The site on prefoldin subunit alpha from a Candidatus Woesearchaeota archaeon posed a mixed chemical problem. Its helices set aliphatic side chains among glutamates, arginines, a histidine and an asparagine, so a nanobody had to cover hydrophobic surface without leaving buried polar groups unpaired.

Target sequence: MAEQENWQEMYTQFQHLQEQIERITEHAELLNQRHAELDISINAMQELGKTELETEILSPIANGIFFKSALKDNKTLIVNVGADTTVERTIDEVVDLLEKQKKEIAANIVEAEEVLHELHSQAQKIYNVIENK

Starting nanobody: QVQLVQSGGGLVQAGGSLRLSCAASVRLFTLYIIGWYRQAPGKQRELVADITWDGSTNYADSGKGRFTISRDNAKNTVYLQMNRLKPEDTAVYYCHAVDSFDSDNQAWGQGTQVTVSS

The predicted pose of the binder on its target:
């Protein structure tokens, strides 16, 4: 009775650890996706700064539908800073902001990877006891 | 286990402002949806605002346009800025955290009284 309950507790804990690993892996994937999106955005803004004025660009109007426009400003951007308020910022200022956000995401990814390592280690210890090794 | 410590609150005249803070003692703070709820005497606890890891916000109608939720992931802290307060905003305000992928992993703060006098 007590021995059977102990084995069942160990199996339950092992299953719990596997569920935690799965959840945190999914969260880490979302963080990595955001990090990659920031990279794409930063590169695009830097390329905008190198693009000659009056260069034809395609501007979205609806999903998959674009109209032709011309680049009028390759030095500043209009940024929504919340509460439906917009401000003008240089491309460099916006890139600096996005780089800071990217650093924060990278730190969160490292933390998630550290937690995953600990959980895998705990799961391995329980598995080793179950296997009597 | 998530531990939430609230600060801020108190007595303020109508039209005034208060800022509530909620600090979390937790790893992977970005895993959690953080929100503010309030409960006036004799009423059910109701959502005021919540915020996800990426900064997406959701506001109840009662405070929309007057209240702003924000999070500082580096400090494991969420803020509720309440402007143009009305006597109807008088309640105990609770911070709430819930794991985005496991609703059983949640916690409540201790509560803080907000009183708006006319």
């Amino acid at each position: 009775m007590a021995e059977q309950e102990n084995w069942q507790e160990m199996y339950t804990q092992f299953q719990h650890l596997q569920e935690q690993i799965e959840r945190i892996t999914e969260h880490a994937e979302l963080l990595n996706q955001r990090h990659a999106e920031l990279d794409i955005s930063i590169n695009a803004m830097q390329e905008l700064g190198k693009t000659e004025l009056e260069t034809e660009i395609l501007s979205p109007i609806a999903n998959g539908i674009f109209f032709k426009s011309a680049l009028k400003d390759n030095k500043t951007l209009i940024v929504n800073v919340g509460a439906d308020t917009t401000v003008e910022r240089t491309i460099d200022e916006v890139v600096d902001l996005l780089e800071k956000q990217k650093k924060e995401i990278a730190a969160n990814i490292v933390e998630a990877e550290e937690v995953l390592h600990e959980l895998h280690s705990q799961a391995q210890k329980i598995y080793n006891v179950i296997e009597n090794k | 286990q998530v531990q939430l410590v609230q600060s801020g609150g108190g007595l303020v005249q109508a039209g005034g402002s208060l800022r509530l803070s909620c600090a979390a003692s937790v790893r992977l703070f970005t895993l959690y949806i953080i929100g503010w709820y309030r409960q006036a005497p004799g009423k059910q606890r109701e959502l005021v605002a919540d915020i996800t890891w990426d900064g997406s916000t959701n506001y109840a109608d009662s405070g929309k346009g007057r209240f702003t939720i924000s999070r500082d992931n580096a400090k494991n802290t969420v803020y509720l800025q309440m402007n143009r307060l009305k006597p109807e905003d008088t309640a105990v305000y609770y911070c709430h955290a819930v794991d985005s992928f496991d609703s059983d992993n949640q916690a409540w703060g201790q509560g803080t009284q907000v009183t708006v006098s006319s």

Residues are numbered sequentially along each chain, not by an antibody scheme. Every structure and binding outcome described here was predicted by computation rather than measured.

At the start, the binder's CDR1 (Arg27, Leu28, Thr30, Leu31) reached from target His27 to Glu118. In CDR2, Trp53 lay against target His27, Leu30, Leu31 and Arg34. In CDR3, Phe101 rested on the same helix, while Asp99 and Asp102 formed salt bridges with target Arg23.

## Trial 1: L28F, T30H

With L28F and T30H in CDR1, computed binding went down sharply. Binder Leu28 had nestled among target Ile24, Glu111, Ala112 and Val115, while Thr30 hydrogen-bonded to target His27. The larger rings may not have fitted, but the variant could not be placed reliably. The starting design remained the baseline.

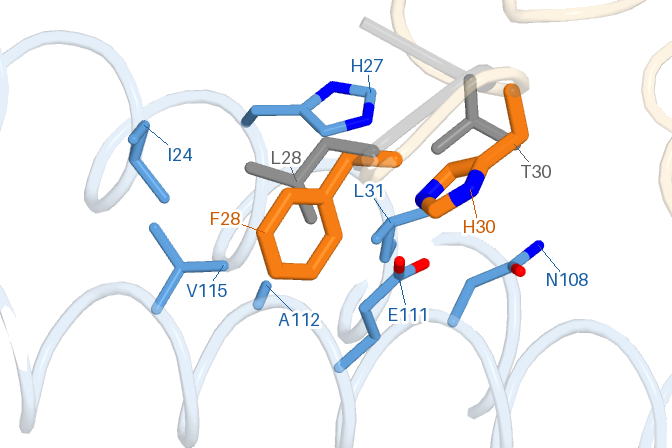
L28F and T30H overlaid on the earlier pose, with old side chains gray, new ones orange and target residues, including Ile24, His27 and Val115, blue. Only one of the repeated predictions is pictured each time, with dashes for its possible hydrogen bonds; only those that persist from model to model count as bonds in the text.

## Trial 2: R27F, L31M

The variant carrying R27F and L31M was predicted to bind far worse. Phenylalanine could not keep binder Arg27's salt bridge to target Glu118, and flexible methionine replaced a leucine resting on target His27. Either change could have been responsible, and no dependable pose emerged.

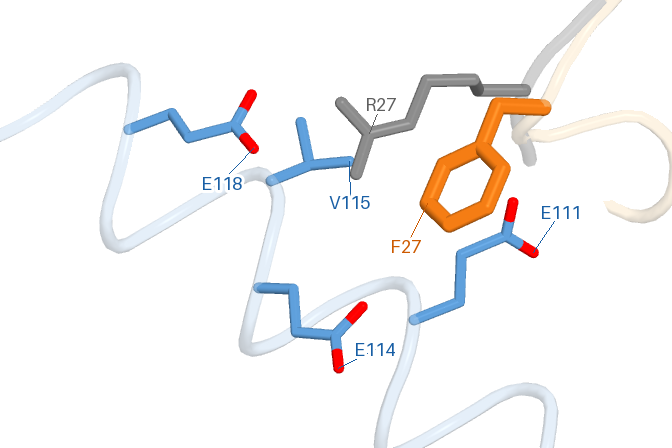
R27F on the earlier pose, near target Glu111, Glu114, Val115 and Glu118.

## Trial 3: V98T, F101Y

Predicted binding was improved by V98T and F101Y in CDR3. Binder Tyr101 kept the ring's packing against target Arg23, Glu26 and His27, lost Leu30 and added a hydrogen bond to His27. Binder Leu31 lost its backbone hydrogen bond to that histidine. Position 98 had no persistent target contact before or after, so the new hydroxyl was a plausible but unisolated contributor. Both substitutions entered the baseline.

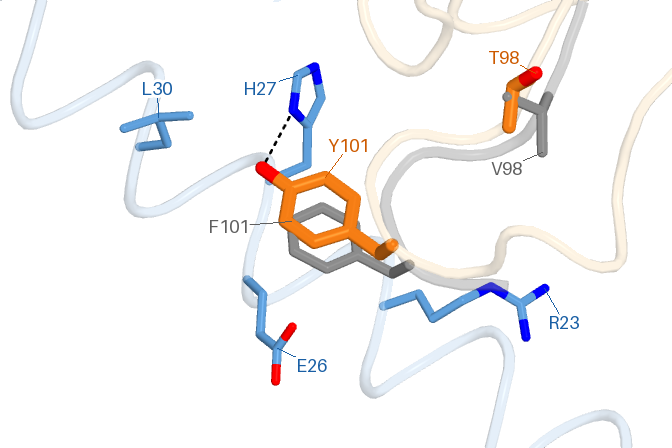
F101Y and V98T, with target Arg23, Glu26, His27 and Leu30.

## Trial 4: L28I, Y101A

Computed binding went up with L28I and Y101A. Binder Ile28 still touched target Glu111, Ala112 and Val115, but lost Ile24 and the backbone hydrogen bond to Glu111. Ala101 reached only target Arg23, which lost its salt bridge to binder Asp99.

CDR1 gained elsewhere: Arg27 paired with target Glu114, the Phe29 backbone hydrogen-bonded to target Asn108, and Thr30 met target Leu31. A better-seated CDR1 may have outweighed the missing ring. Both substitutions were carried forward.

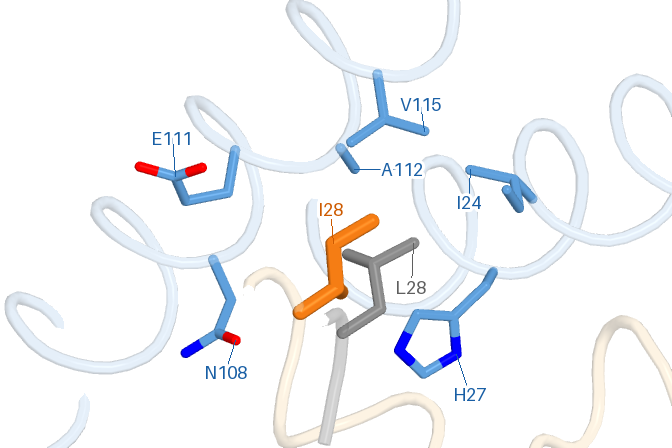
L28I among target Ile24, Asn108, Glu111, Ala112 and Val115.

## Trial 5: R27Y, T30K

Together, R27Y and T30K were predicted to weaken binding greatly. In the baseline, binder Arg27 formed salt bridges with target Glu111, Glu114 and Glu118, and Thr30 hydrogen-bonded to target His27 and Asn108 through backbone and side chain. Tyrosine lacked the charge, and lysine was probably too long for threonine's place. The variant had no reliable placement.

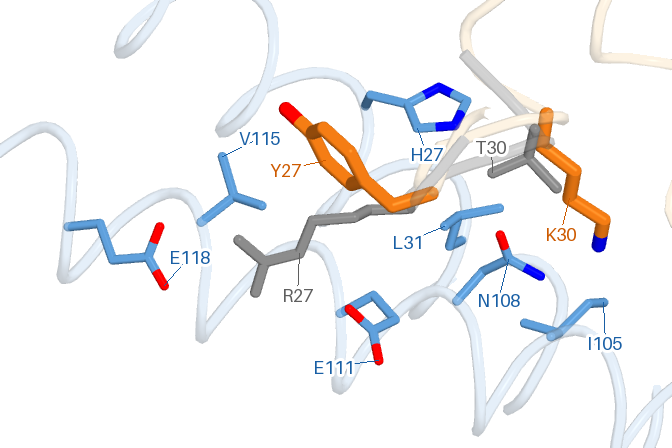
R27Y and T30K on the earlier pose, with target His27, Asn108, Glu111 and Glu118.

## Trial 6: F29H, T30Y

F29H with T30Y left predicted binding much reduced. Binder Phe29 had bonded to target Asn108 through its backbone, which histidine could in principle preserve. Tyrosine, however, would carry its hydroxyl well beyond where Thr30 met target His27 and Asn108. That suggested a cause, though the new contacts were too uncertain to confirm it.

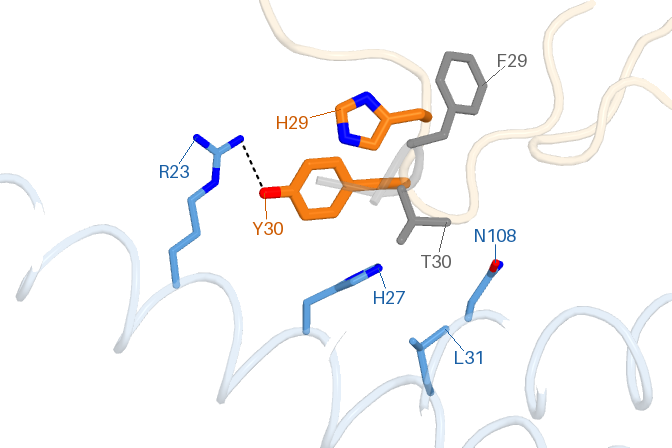
T30Y and F29H, with target Arg23, His27, Leu31 and Asn108.

## Trial 7: L31Y, W53H

After L31Y and W53H, computed binding went down steeply. Binder Leu31 had lain against target Ile24 and His27, and Trp53 had spanned target His27, Leu30, Leu31 and Arg34. Tyrosine may have crowded the first patch while histidine covered too little of the second. No trustworthy complex resulted.

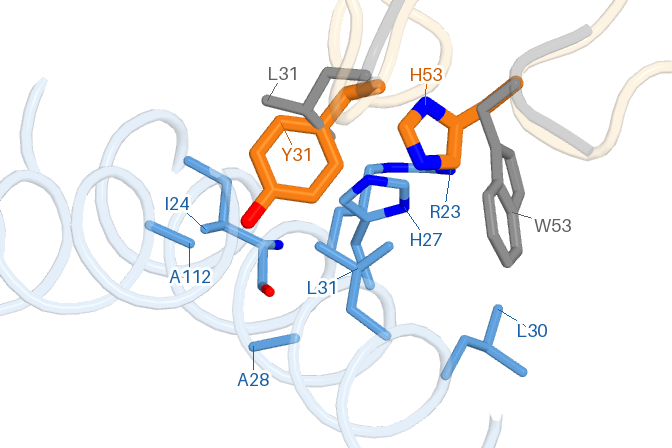
L31Y and W53H on the earlier pose, beside target Ile24, His27, Leu30 and Leu31.

## Trial 8: T30S, L31Y

The nanobody with T30S and L31Y was predicted to bind much worse. Serine kept binder Thr30's hydroxyl but dropped the methyl group that probably helped it fit against target Leu31. With tyrosine again at binder position 31 and the pose unresolved, serine's own effect remained unknown.

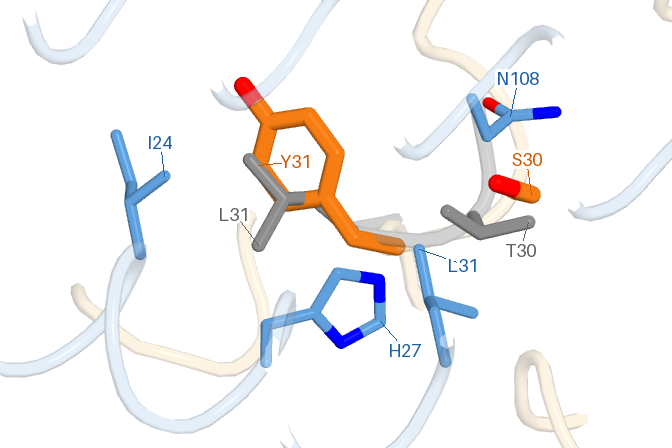
T30S and L31Y on the earlier pose, with target Ile24, His27, Leu31 and Asn108.

## Trial 9: F29W, D54R

Predicted binding was greatly reduced by F29W and D54R. Binder Phe29 had offered target Asn108 only its backbone, and Asp54 in CDR2 had no lasting target contact, so the contacts did not explain the result. Repulsion between the new arginine and target Arg34 was conceivable, but there was no reliable pose to check.

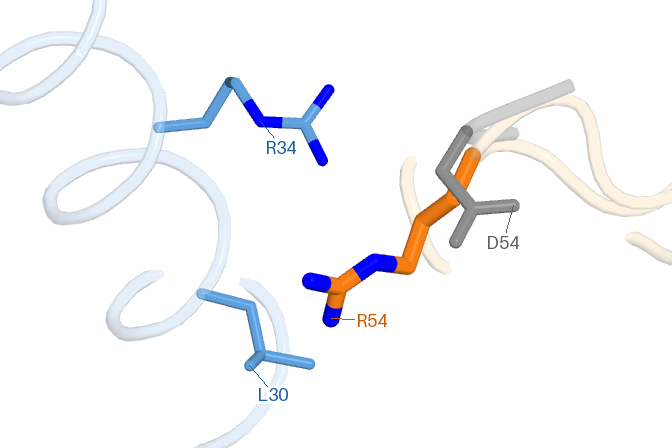
D54R on the earlier pose, near target Leu30 and Arg34.

## Trial 10: I28K, S100Q

Combining I28K with S100Q was predicted to weaken binding severely. Binder Ile28 had sat against target Glu111, Ala112 and Val115, whereas Ser100 only grazed target Arg23. Despite the nearby glutamates, lysine's charge may have been ill suited to the alanine and valine surface. The variant's position stayed uncertain.

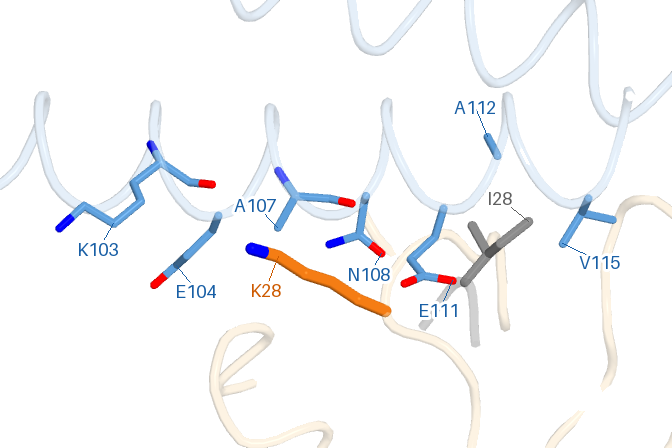
I28K on the earlier pose, with target Glu104, Asn108, Glu111, Ala112 and Val115.

## Trial 11: S100R, A101Y

Computed binding went far down with S100R and A101Y. The pose shifted, and binder Tyr101 regained its packing against target Arg23, Glu26 and His27 and its hydrogen bond to His27. Arg100 found no steady partner. Since Tyr101 had been tolerated earlier, a positive charge near target Arg23 was one suspect, although tyrosine might also have suited this baseline less well.

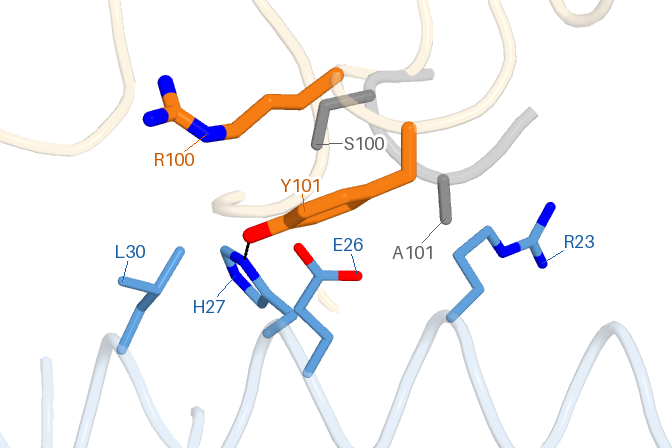
A101Y and S100R, with the old binder overlaid on the new pose near target Arg23, Glu26 and His27.

## Trial 12: T30I, A101L

With T30I and A101L, the design was predicted to bind far worse. Isoleucine kept binder Thr30's branched shape but lacked the hydroxyl that had bonded to target His27 and Asn108, a likely cost. Leucine also added bulk where Ala101 had touched target Arg23. The variant could not be positioned with confidence.

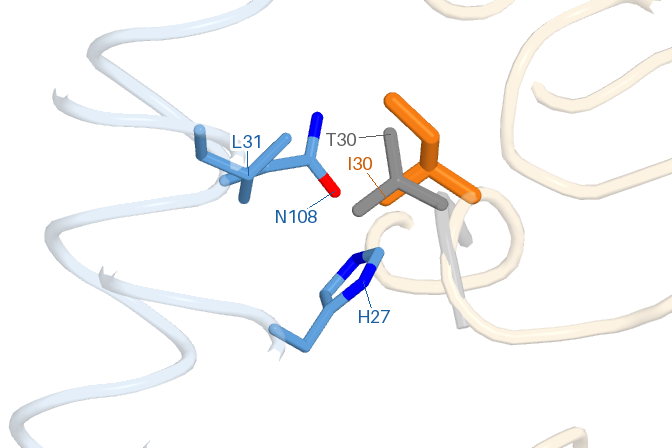
T30I on the earlier pose, beside target His27, Leu31 and Asn108.

## Trial 13: T98V, S100E

T98V and S100E were predicted to strengthen binding. The restored binder Val98 had no persistent target contact, and Glu100, like serine, only brushed target Arg23. Binder Ile28 gained a backbone hydrogen bond to target Glu111, while Arg27 lost its salt bridges to target Glu111 and Glu114, and Ala101 left target Arg23. Longer-range attraction between Glu100 and that arginine may have helped, but the contacts gave no clear explanation. This variant became the baseline.

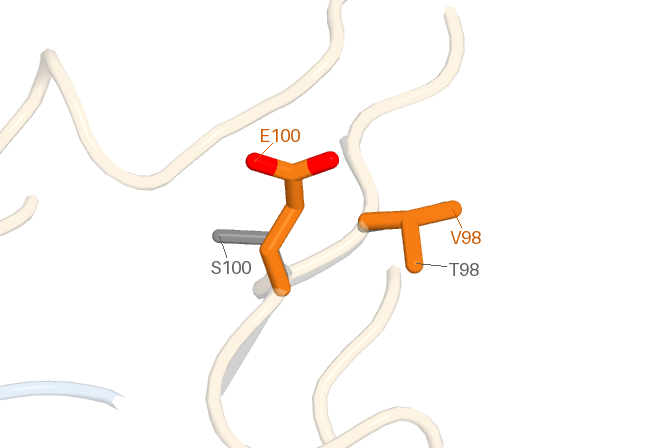
S100E and T98V, with no target residue close enough to be drawn.

## Trial 14: I28V, T30A

I28V and T30A sharply reduced predicted binding. The nanobody adopted a different pose, in which Val28 had no stable target contact and Ala30 merely skimmed target Arg23 and Ile24. Trimming both side chains probably removed too much of the packing near target Val115 and the hydrogen bonding to target His27 and Asn108.

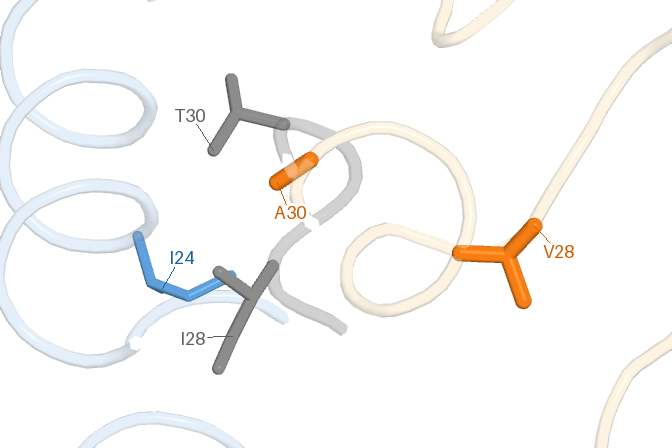
I28V and T30A near target Ile24, with the old binder overlaid on the new pose.

## Trial 15: L31Y, D102E

For L31Y paired with D102E, computed binding went down heavily. Binder Leu31 had fitted against target Ile24 and His27, with a backbone hydrogen bond to the latter, while Asp102 scarcely reached target Gln20. No convincing pose emerged. Tyrosine at position 31 had now fared badly with three different partners, suggesting a poor fit there.

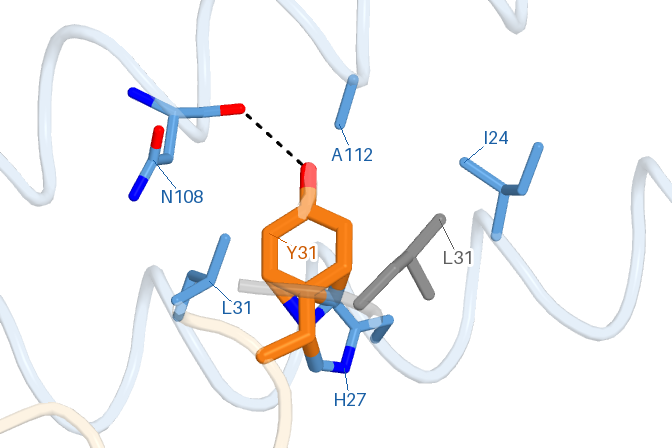
L31Y among target Ile24, His27, Leu31, Asn108 and Ala112.

## Trial 16: L31I, E100Y

The L31I and E100Y variant was predicted to bind much worse. Isoleucine branches closer to the backbone than binder Leu31, which may have disturbed the fit against target Ile24 and His27. Tyrosine also removed a negative charge near target Arg23. The pose was uncertain, and the two effects could not be separated.

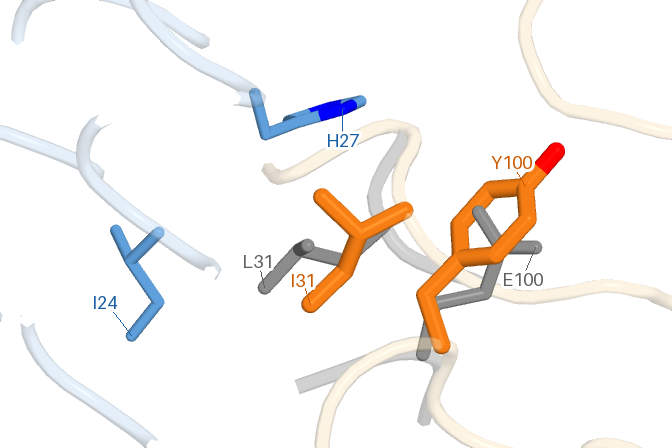
E100Y and L31I on the earlier pose, with target Ile24 and His27.

## What the predictions favored

The trial 13 design ranked highest, differing from the start by L28I, S100E and F101A. It was predicted to bind far better than the starting nanobody, with moderate confidence in its modelled interface.

Final sequence: QVQLVQSGGGLVQAGGSLRLSCAASVRIFTLYIIGWYRQAPGKQRELVADITWDGSTNYADSGKGRFTISRDNAKNTVYLQMNRLKPEDTAVYYCHAVDEADSDNQAWGQGTQVTVSS

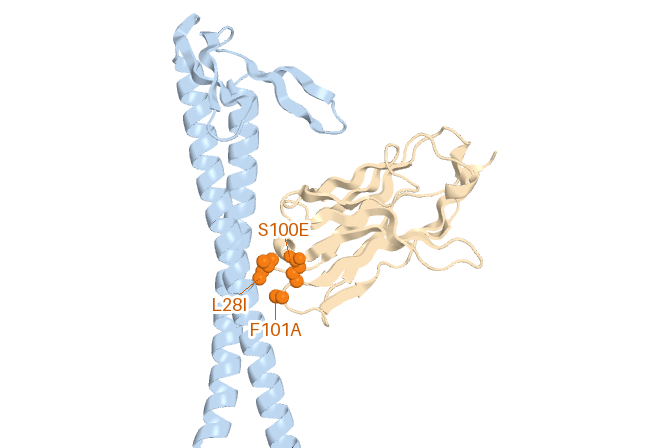
The final complex, with the target pale blue, the binder pale orange and side chains that differ from the start as orange spheres.

Substitutions always came in pairs, so preferences at single positions remained inferences. The predictions favored an interface carried by CDR1: positive Arg27 facing target Glu118, aliphatic Ile28 against target Ala112 and Val115, and Leu31 over target Ile24 and His27. Between them, the Phe29 backbone bonded to target Asn108, and small, hydroxyl-bearing Thr30 bridged target His27 and Asn108. In CDR2, Trp53's broad ring covered target His27, Leu30, Leu31, Arg34 and Ile105. Framework Ala74 touched target Glu104, which also lay near the like charge of binder Asp72, an untested feature.

In CDR3, the favored design had an acidic residue at position 100 and needed no ring at 101. The predictions argued against variants that replaced binder Arg27, Thr30 or Leu31, altered Phe29, shrank Trp53, put phenylalanine, lysine or valine at position 28, or brought arginine to position 54 or 100, near the target's own arginines.